Substitutions in a minibinder against NTF2-related export protein

An arginine projects from the β-sheet of NTF2-related export protein, just ahead of the polar tail of the chain. The target site extends from it across asparagines and small hydrophobic side chains, and a 65-residue minibinder lays its own strands over this surface.

Target sequence: MSAFMDFKTRVDQACAATEEFANIYYETMDKRRQVITRLYTEDATLVWNGNAVSGQEALAKFFEMLPSSDFQVNSYDCQPVHEQATPNQTTVLVVTCGTVKFDGNKQQYFNQNFLLTEQTTNNNTVWKVMSDCLRFQESPH

Starting binder sequence: MKFRRRPPSYEDDDGNEPLYALEVEISENFVYGFWLYKDEDDGFRLRTRRYRNGKLKAEDEQFIR

Computed backbone of the complex, before any changes:
Amino acid sequence: MSAFMDFKTRVDQACAATEEFANIYYETMDKRRQVITRLYTEDATLVWNGNAVSGQEALAKFFEMLPSSDFQVNSYDCQPVHEQATPNQTTVLVVTCGTVKFDGNKQQYFNQNFLLTEQTTNNNTVWKVMSDCLRFQESPH
Amino acid sequence: MKFRRRPPSYEDDDGNEPLYALEVEISENFVYGFWLYKDEDDGFRLRTRRYRNGKLKAEDEQFIR
Repeated sequence: MSAFMDFKTRVDQACAATEEFANIYYETMDKRRQVITRLYTEDATLVWNGNAVSGQEALAKFFEMLPSSDFQVNSYDCQPVHEQATPNQTTVLVVTCGTVKFDGNKQQYFNQNFLLTEQTTNNNTVWKVMSDCLRFQESPH
Repeated sequence: MKFRRRPPSYEDDDGNEPLYALEVEISENFVYGFWLYKDEDDGFRLRTRRYRNGKLKAEDEQFIR
């Protein structure tokens, strides 16, 4: 992008991309769990219902231990973060909520937030998770 | 579907000015608060607080690089 691309256009592009990211993320968790960590940065952190997990190796082990899942996302929203302190990066806060059924467990409500960053490798641009925070909750009703 | 977003109505007493702060109303009685702070080495610190009926129920903090 040129230095003169306006901020609103960058925001709109980021929000569209992060909606697509959420779809890919949950499909990957449900159908291709073994590669979920490819969606995370090298130093990414996760807090799973209060339990902290950091880095690629720990994340891979953590996700491998989870039962098979069926996520259903009911709502999501994005909030781009305008940040001059991280040159060459766009950051977006994404919030999702819905239900998840893990094999052997009853269905639970969850909410999750991601801080995403855009990375460029070999002329390709991809979104990756820098932080991930998930909490289970009682029914919102 | 989008959540209702607004400036934080709950205080975060960190002493530093956040780069970003907002509240997301998940439902009428459940609110998520986010505070993003600049950290060293071009990193961030994200604080997430979860309120139910105005009471703090959970707080999470992550350091991001």

Every structure and binding outcome described here comes from computation, not from experiment.

In the starting model this arginine, target R135, forms a salt bridge with binder D60. Binder Y32 and R50 hydrogen-bond to target N111, binder F34 rests on target L93, V95 and N113, and binder Q62 and I64 lie beside target S131. Each variant is compared with its parent, the best design up to that point. Substitutions always refer to the binder.

Variant 1. Think of F30R with D42G as a predicted upgrade to binding. In binder strand 3, F30 only leans on target Q137. R30 keeps that contact, reaches target H141 and hydrogen-bonds to the backbone of target S139 and H141. Binder Y32 and R52 also gain hydrogen bonds, to target Q137 and S139 respectively. In strand 4, G42 gives up a marginal contact with target A85. A long hydrogen-bond donor plausibly suits the polar tail, but neither substitution is tested alone. Both are carried forward.

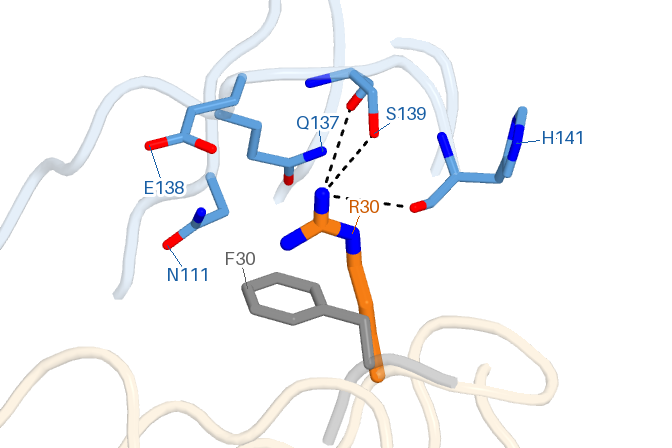
F30R near target Q137, S139 and H141, with the old side chain in gray, the new one in orange and target residues in blue. These views use one predicted model apiece and draw its polar contacts as dashes; the text counts only contacts that most of the models share.

Variant 2. Introducing Y32V into the binder increases its predicted affinity. The strand 3 tyrosine hydrogen-bonds to target N111 and Q137, whereas valine only grazes N111. Binder I26 now settles against N111 and binder R50 gains a hydrogen bond to target N113, although binder F3 loses some packing and R5 loses its salt bridge. The smaller side chain may let its neighbours fit more closely around the target asparagines. This variant becomes the parent.

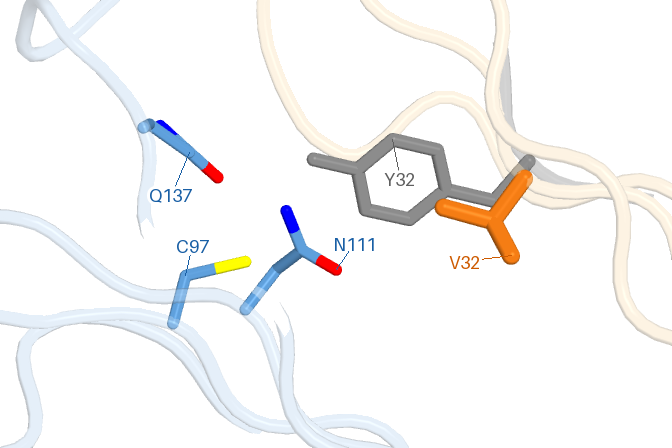
Y32V beside target C97, N111 and Q137.

Variant 3. The computed affinity of the D60E and I64Y variant, set against the parent, comes out far behind. In strand 5 of the parent, D60 lies against target V47 and C133 while pairing with R135, and I64 covers target M130 and S131. The variant cannot be placed reliably, so its contacts are unknown. Glutamate preserves the charge, which suggests that added length or bulk at either position is the difficulty.

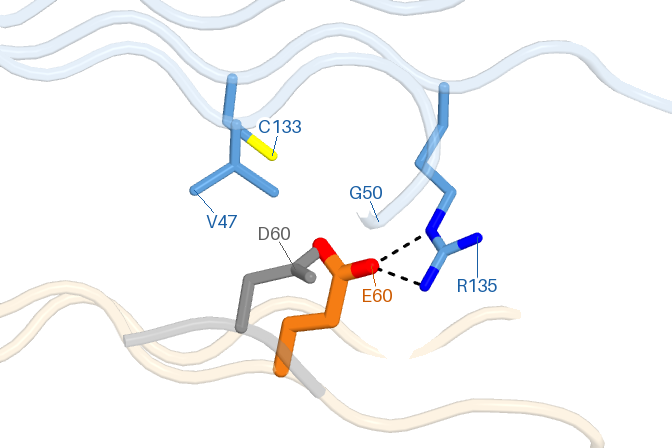
D60E with target V47, C133 and R135.

Variant 4. In silico, the affinity of the E61Y variant is on par with the parent. Glutamate and tyrosine alike only brush target V47 from strand 5, and binder Q62 loses its packing against target S131. Side chains alternate between the faces of a strand, so position 61 probably points mostly away from the target. The substitution is not retained.

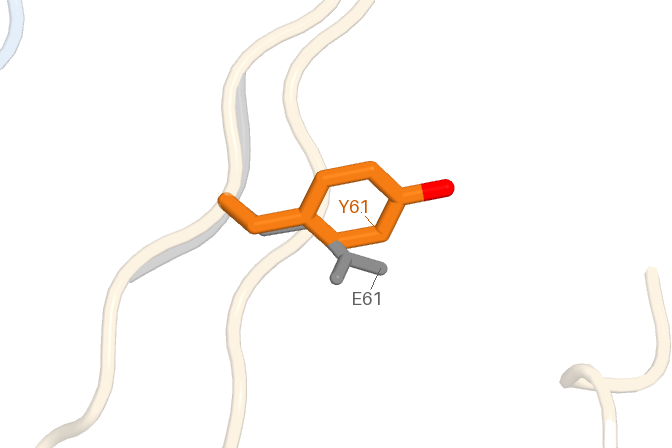
E61Y, with no target residue near enough to be drawn.

Variant 5. L19D with R65F amounts to a large downgrade in predicted binding. Binder L19, in strand 2, rests on the helical target residue A85, while the terminal binder R65 scarcely reaches target D43. No dependable binding geometry emerges for the variant. Placing a charge at a hydrophobic contact could be costly, but this cannot be separated from the effect of R65F.

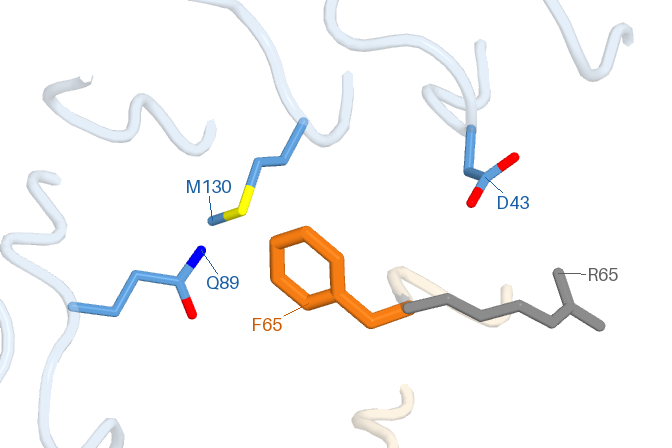
R65F, superimposed on the parent's pose, near target D43, Q89 and M130.

Variant 6. Introducing F3Q and R30Q lowers the modelled affinity. In the binder's N-terminal loop, F3 lies across target D77, C78 and Q79, and Q3 trades this packing for a hydrogen bond to Q79. Binder Q30 hydrogen-bonds to target Q137 but lacks the arginine's contacts with H141. The new hydrogen bonds apparently do not repay what is lost, though either position could be responsible.

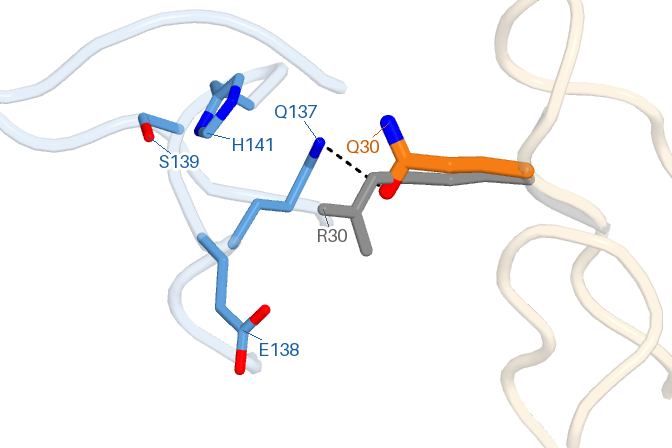
R30Q alongside target Q137, E138, S139 and H141.

Variant 7. Set against the parent, the predicted affinity of the Y20P and R50Y variant comes out even. Proline in strand 2 gives up the tyrosine's contacts with target V81 and H82. In strand 4, Y50 still lies against target N111 and R135 but lacks the arginine's hydrogen bonds to N111, N113 and the C133 backbone. It also removes a positive charge from beside R135. The binder shifts, its F3 gaining contacts as its L19 and I26 lose them, so gains and losses may cancel. The parent is kept.

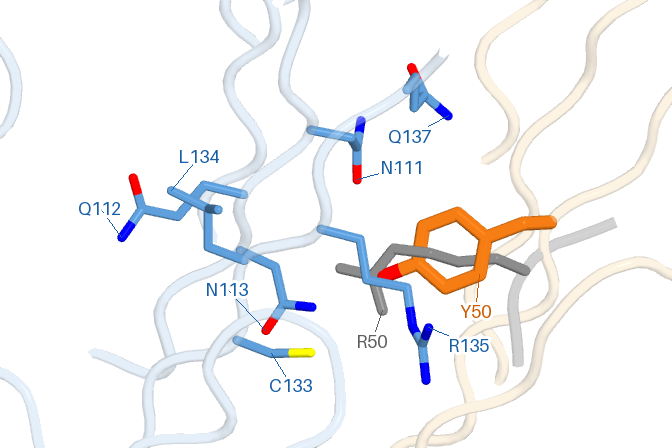
R50Y among target N111, N113, C133 and R135.

Variant 8. In silico, the affinity of the E28T and V32I variant improves over the parent. Binder loop position 28 has no persistent target contact before or after. At position 32, isoleucine packs against target N111, which valine hardly reaches. Binder R50 stops packing on N111 but keeps its hydrogen bonds, and its charge is no longer close to target R135. The extra methylene may fill a gap without the bulk of tyrosine, although an indirect effect of E28T is not excluded. Both substitutions pass into the new parent.

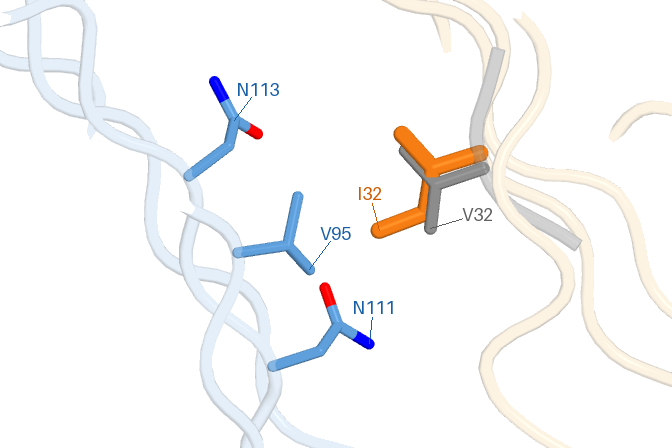
V32I next to target V95, N111 and N113.

Variant 9. Think of F3L with R50K as a severe downgrade to expected binding. In the parent, binder F3 contacts target D77 and V95, and binder R50 hydrogen-bonds to target N111, N113 and the C133 backbone. The variant's placement is too uncertain to assign contacts. Lysine keeps the charge but lacks arginine's branched array of donors, and leucine lacks the flat ring, so either apparently conservative change could matter.

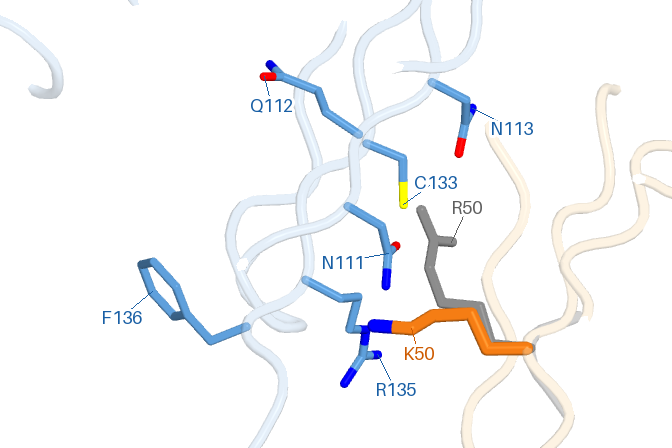
R50K, superimposed on the parent's pose, with target N111, N113, C133 and R135.

Variant 10. Introducing Y20L leaves the predicted affinity essentially unchanged. Leucine in strand 2 sits against target V81 as tyrosine does. This contact seems to need neither the aromatic ring nor the hydroxyl. The parent keeps Y20.

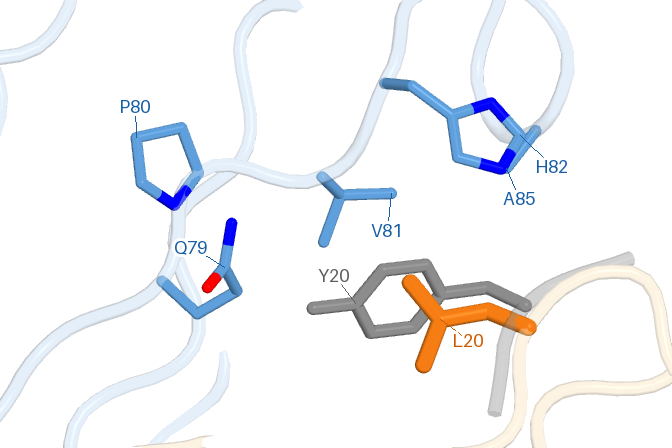
Y20L near target Q79, V81 and H82.

Variant 11. The modelled affinity of the F34V and F44S variant comes out level with the parent. In strand 3, V34 retains the contact with target L93 but not those with V95 and N113. In strand 4, S44 loses target T86 and only skims A85. Binder L22, L36 and L46 gain packing on target L93, A85 and L115 respectively, which may compensate for the missing rings. Neither substitution is kept.

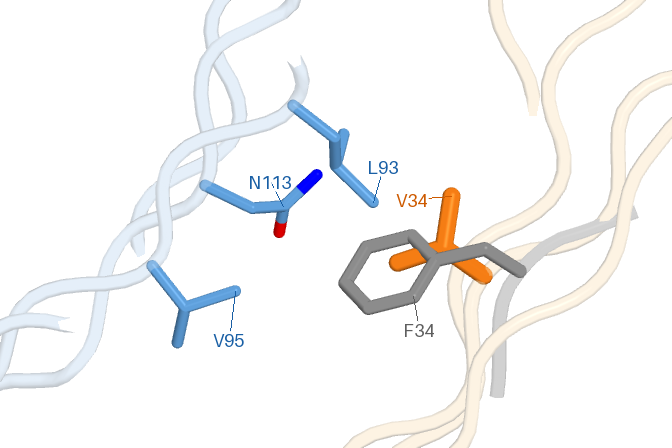
F34V facing target L93, V95 and N113.

Variant 12. In silico, the affinity of the V24I and R50Y variant declines sharply. In strand 2, I24 turns a marginal contact with target V95 into packing. Binder Y50 stays against target R135 but lacks the hydrogen bonds to N111, N113 and C133, and binder I26 and R30 lose contacts too. R50Y is tolerated in variant 7, with a different parent, partner substitution and pose. Its cost may therefore depend on context, or V24I may contribute.

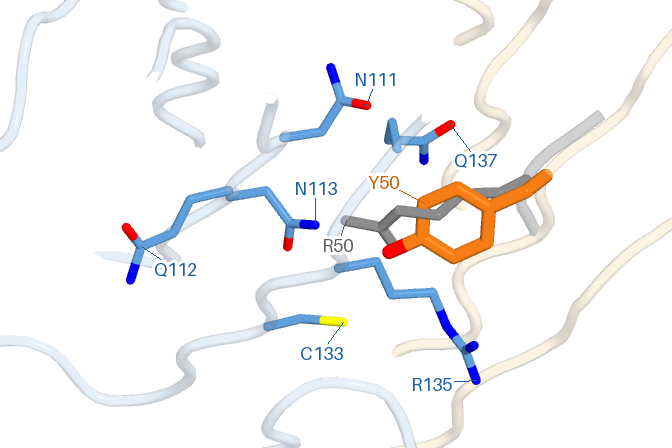
R50Y with target N111, N113, C133 and R135.

Variant 13. L36M with D60L is a large downgrade to computed binding. Binder L36, in strand 3, has only glancing contact with target T86 and L115, whereas D60 supplies the salt bridge to target R135. The variant yields no trustworthy pose. Leucine is close to aspartate in size but cannot pair with arginine, which is a likely explanation, although L36M is present as well.

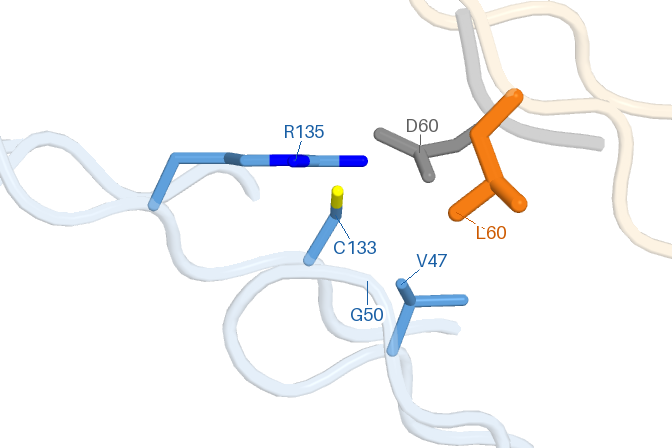
D60L, superimposed on the parent's pose, beside target V47, C133 and R135.

Variant 14. Introducing M1T makes no appreciable difference to predicted affinity. Binder M1 rests on target S75, while threonine only just reaches Y76. The salt bridge between binder R52 and target E138 also disappears, suggesting that neither contact contributes much. The parent stands.

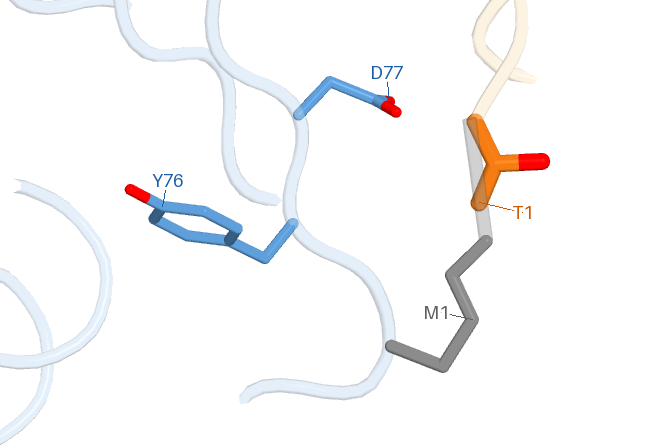
M1T, with the parent superimposed on the variant's pose, near target Y76 and D77.

Variant 15. The expected affinity of the R30N and E59D variant, set against the parent, comes out even. Binder N30 loses target H141 and hardly meets Q137, and either acid at position 59 in strand 5 only grazes target R135. Binder R50 exchanges its hydrogen bonds for a salt bridge with target E138, while binder R52 gains hydrogen bonds to the backbone of target S139 and P140. These arginines may take over the hold on the tail. Neither substitution is carried forward.

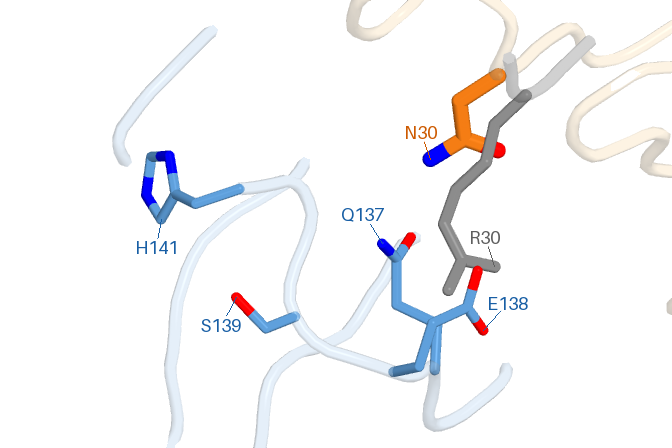
R30N alongside target Q137, E138, S139 and H141.

Variant 16. In silico, the affinity of the K2D and F34Y variant falls far below the parent. Binder loop position 2 loses its faint contact with target Y76 and D77, and Y34 keeps target V95 and N113 but loses L93. The binder shifts, and its L19, Y20 and L22 leave their former partners. A hydroxyl may be unwelcome on this largely hydrophobic patch, or the new aspartate may be repelled by target D77.

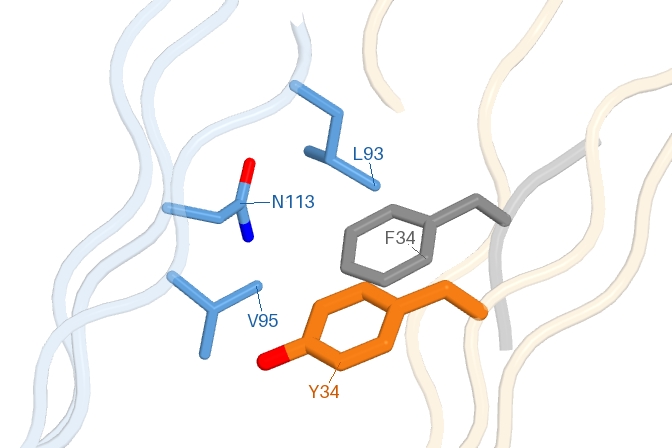
F34Y facing target L93, V95 and N113.

Variant 17. Think of D60Y as a major downgrade to predicted binding. The parent's aspartate fits against target V47 and C133 and pairs with R135, whereas the tyrosine variant cannot be positioned with confidence. This single substitution isolates position 60. Together with the glutamate and leucine variants, it suggests that the site needs both a short side chain and a negative charge.

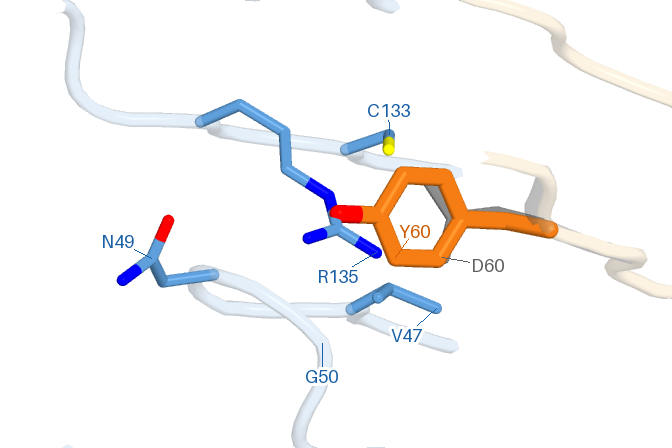
D60Y, superimposed on the parent's pose, among target V47, N49, C133 and R135.

Variant 18. Introducing K2Y and R50S greatly decreases the modelled affinity. Binder K2 is peripheral in the parent, lightly touching target Y76 and D77, while R50 links target N111, N113 and C133. No reliable complex is obtained for the variant. Serine is probably too short to supply either the arginine's hydrogen bonds or the packing that tyrosine retains, though K2Y may share responsibility.

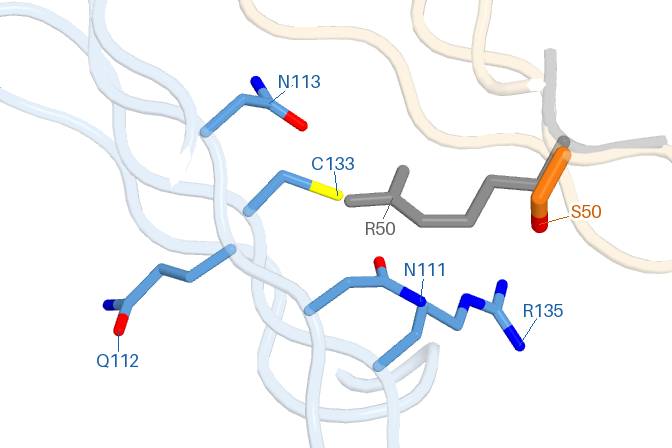
R50S, superimposed on the parent's pose, with target N111, N113, C133 and R135.

The best design overall is variant 8. It differs from the start by E28T, F30R, Y32I and D42G, ranks far above it in predicted binding, and has a confidently modelled interface.

Final binder sequence: MKFRRRPPSYEDDDGNEPLYALEVEISTNRVIGFWLYKDEDGGFRLRTRRYRNGKLKAEDEQFIR

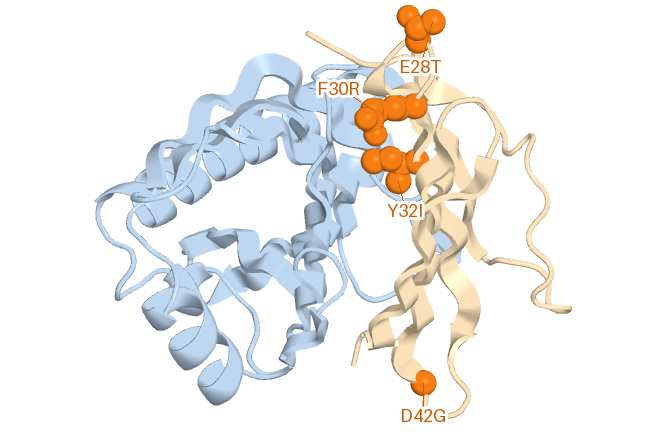
The final complex, with the target in pale blue, the binder in pale orange and the side chains that differ from the start as orange spheres.

The predictions most clearly favor a short acid at binder position 60, against target V47 and C133 and paired with R135. At binder position 32, beside target N111, they favor a β-branched hydrophobic residue over tyrosine, with isoleucine in the best design. Arginine is the safest choice at binder position 50, where it hydrogen-bonds to the target asparagines, although some rearranged interfaces do as well without those bonds. Arginine at binder position 30 suits the target's polar tail, and asparagine is tolerated in a variant where neighbouring arginines engage it.

Elsewhere the models favor nonpolar packing, with some latitude in size: tyrosine or leucine at binder position 20 against target V81, and phenylalanine or valine at position 34 against target L93. Binder L19, Q62 and I64 complete the interface but are not tested individually, while positions 1 and 61 accept the changes tried. The main thing to avoid is a longer or uncharged residue at position 60. On the weaker evidence of paired substitutions, the predictions also disfavor lysine or serine at 50, aspartate at 19, tyrosine at 34 or 64, and loss of the aromatic ring at 3.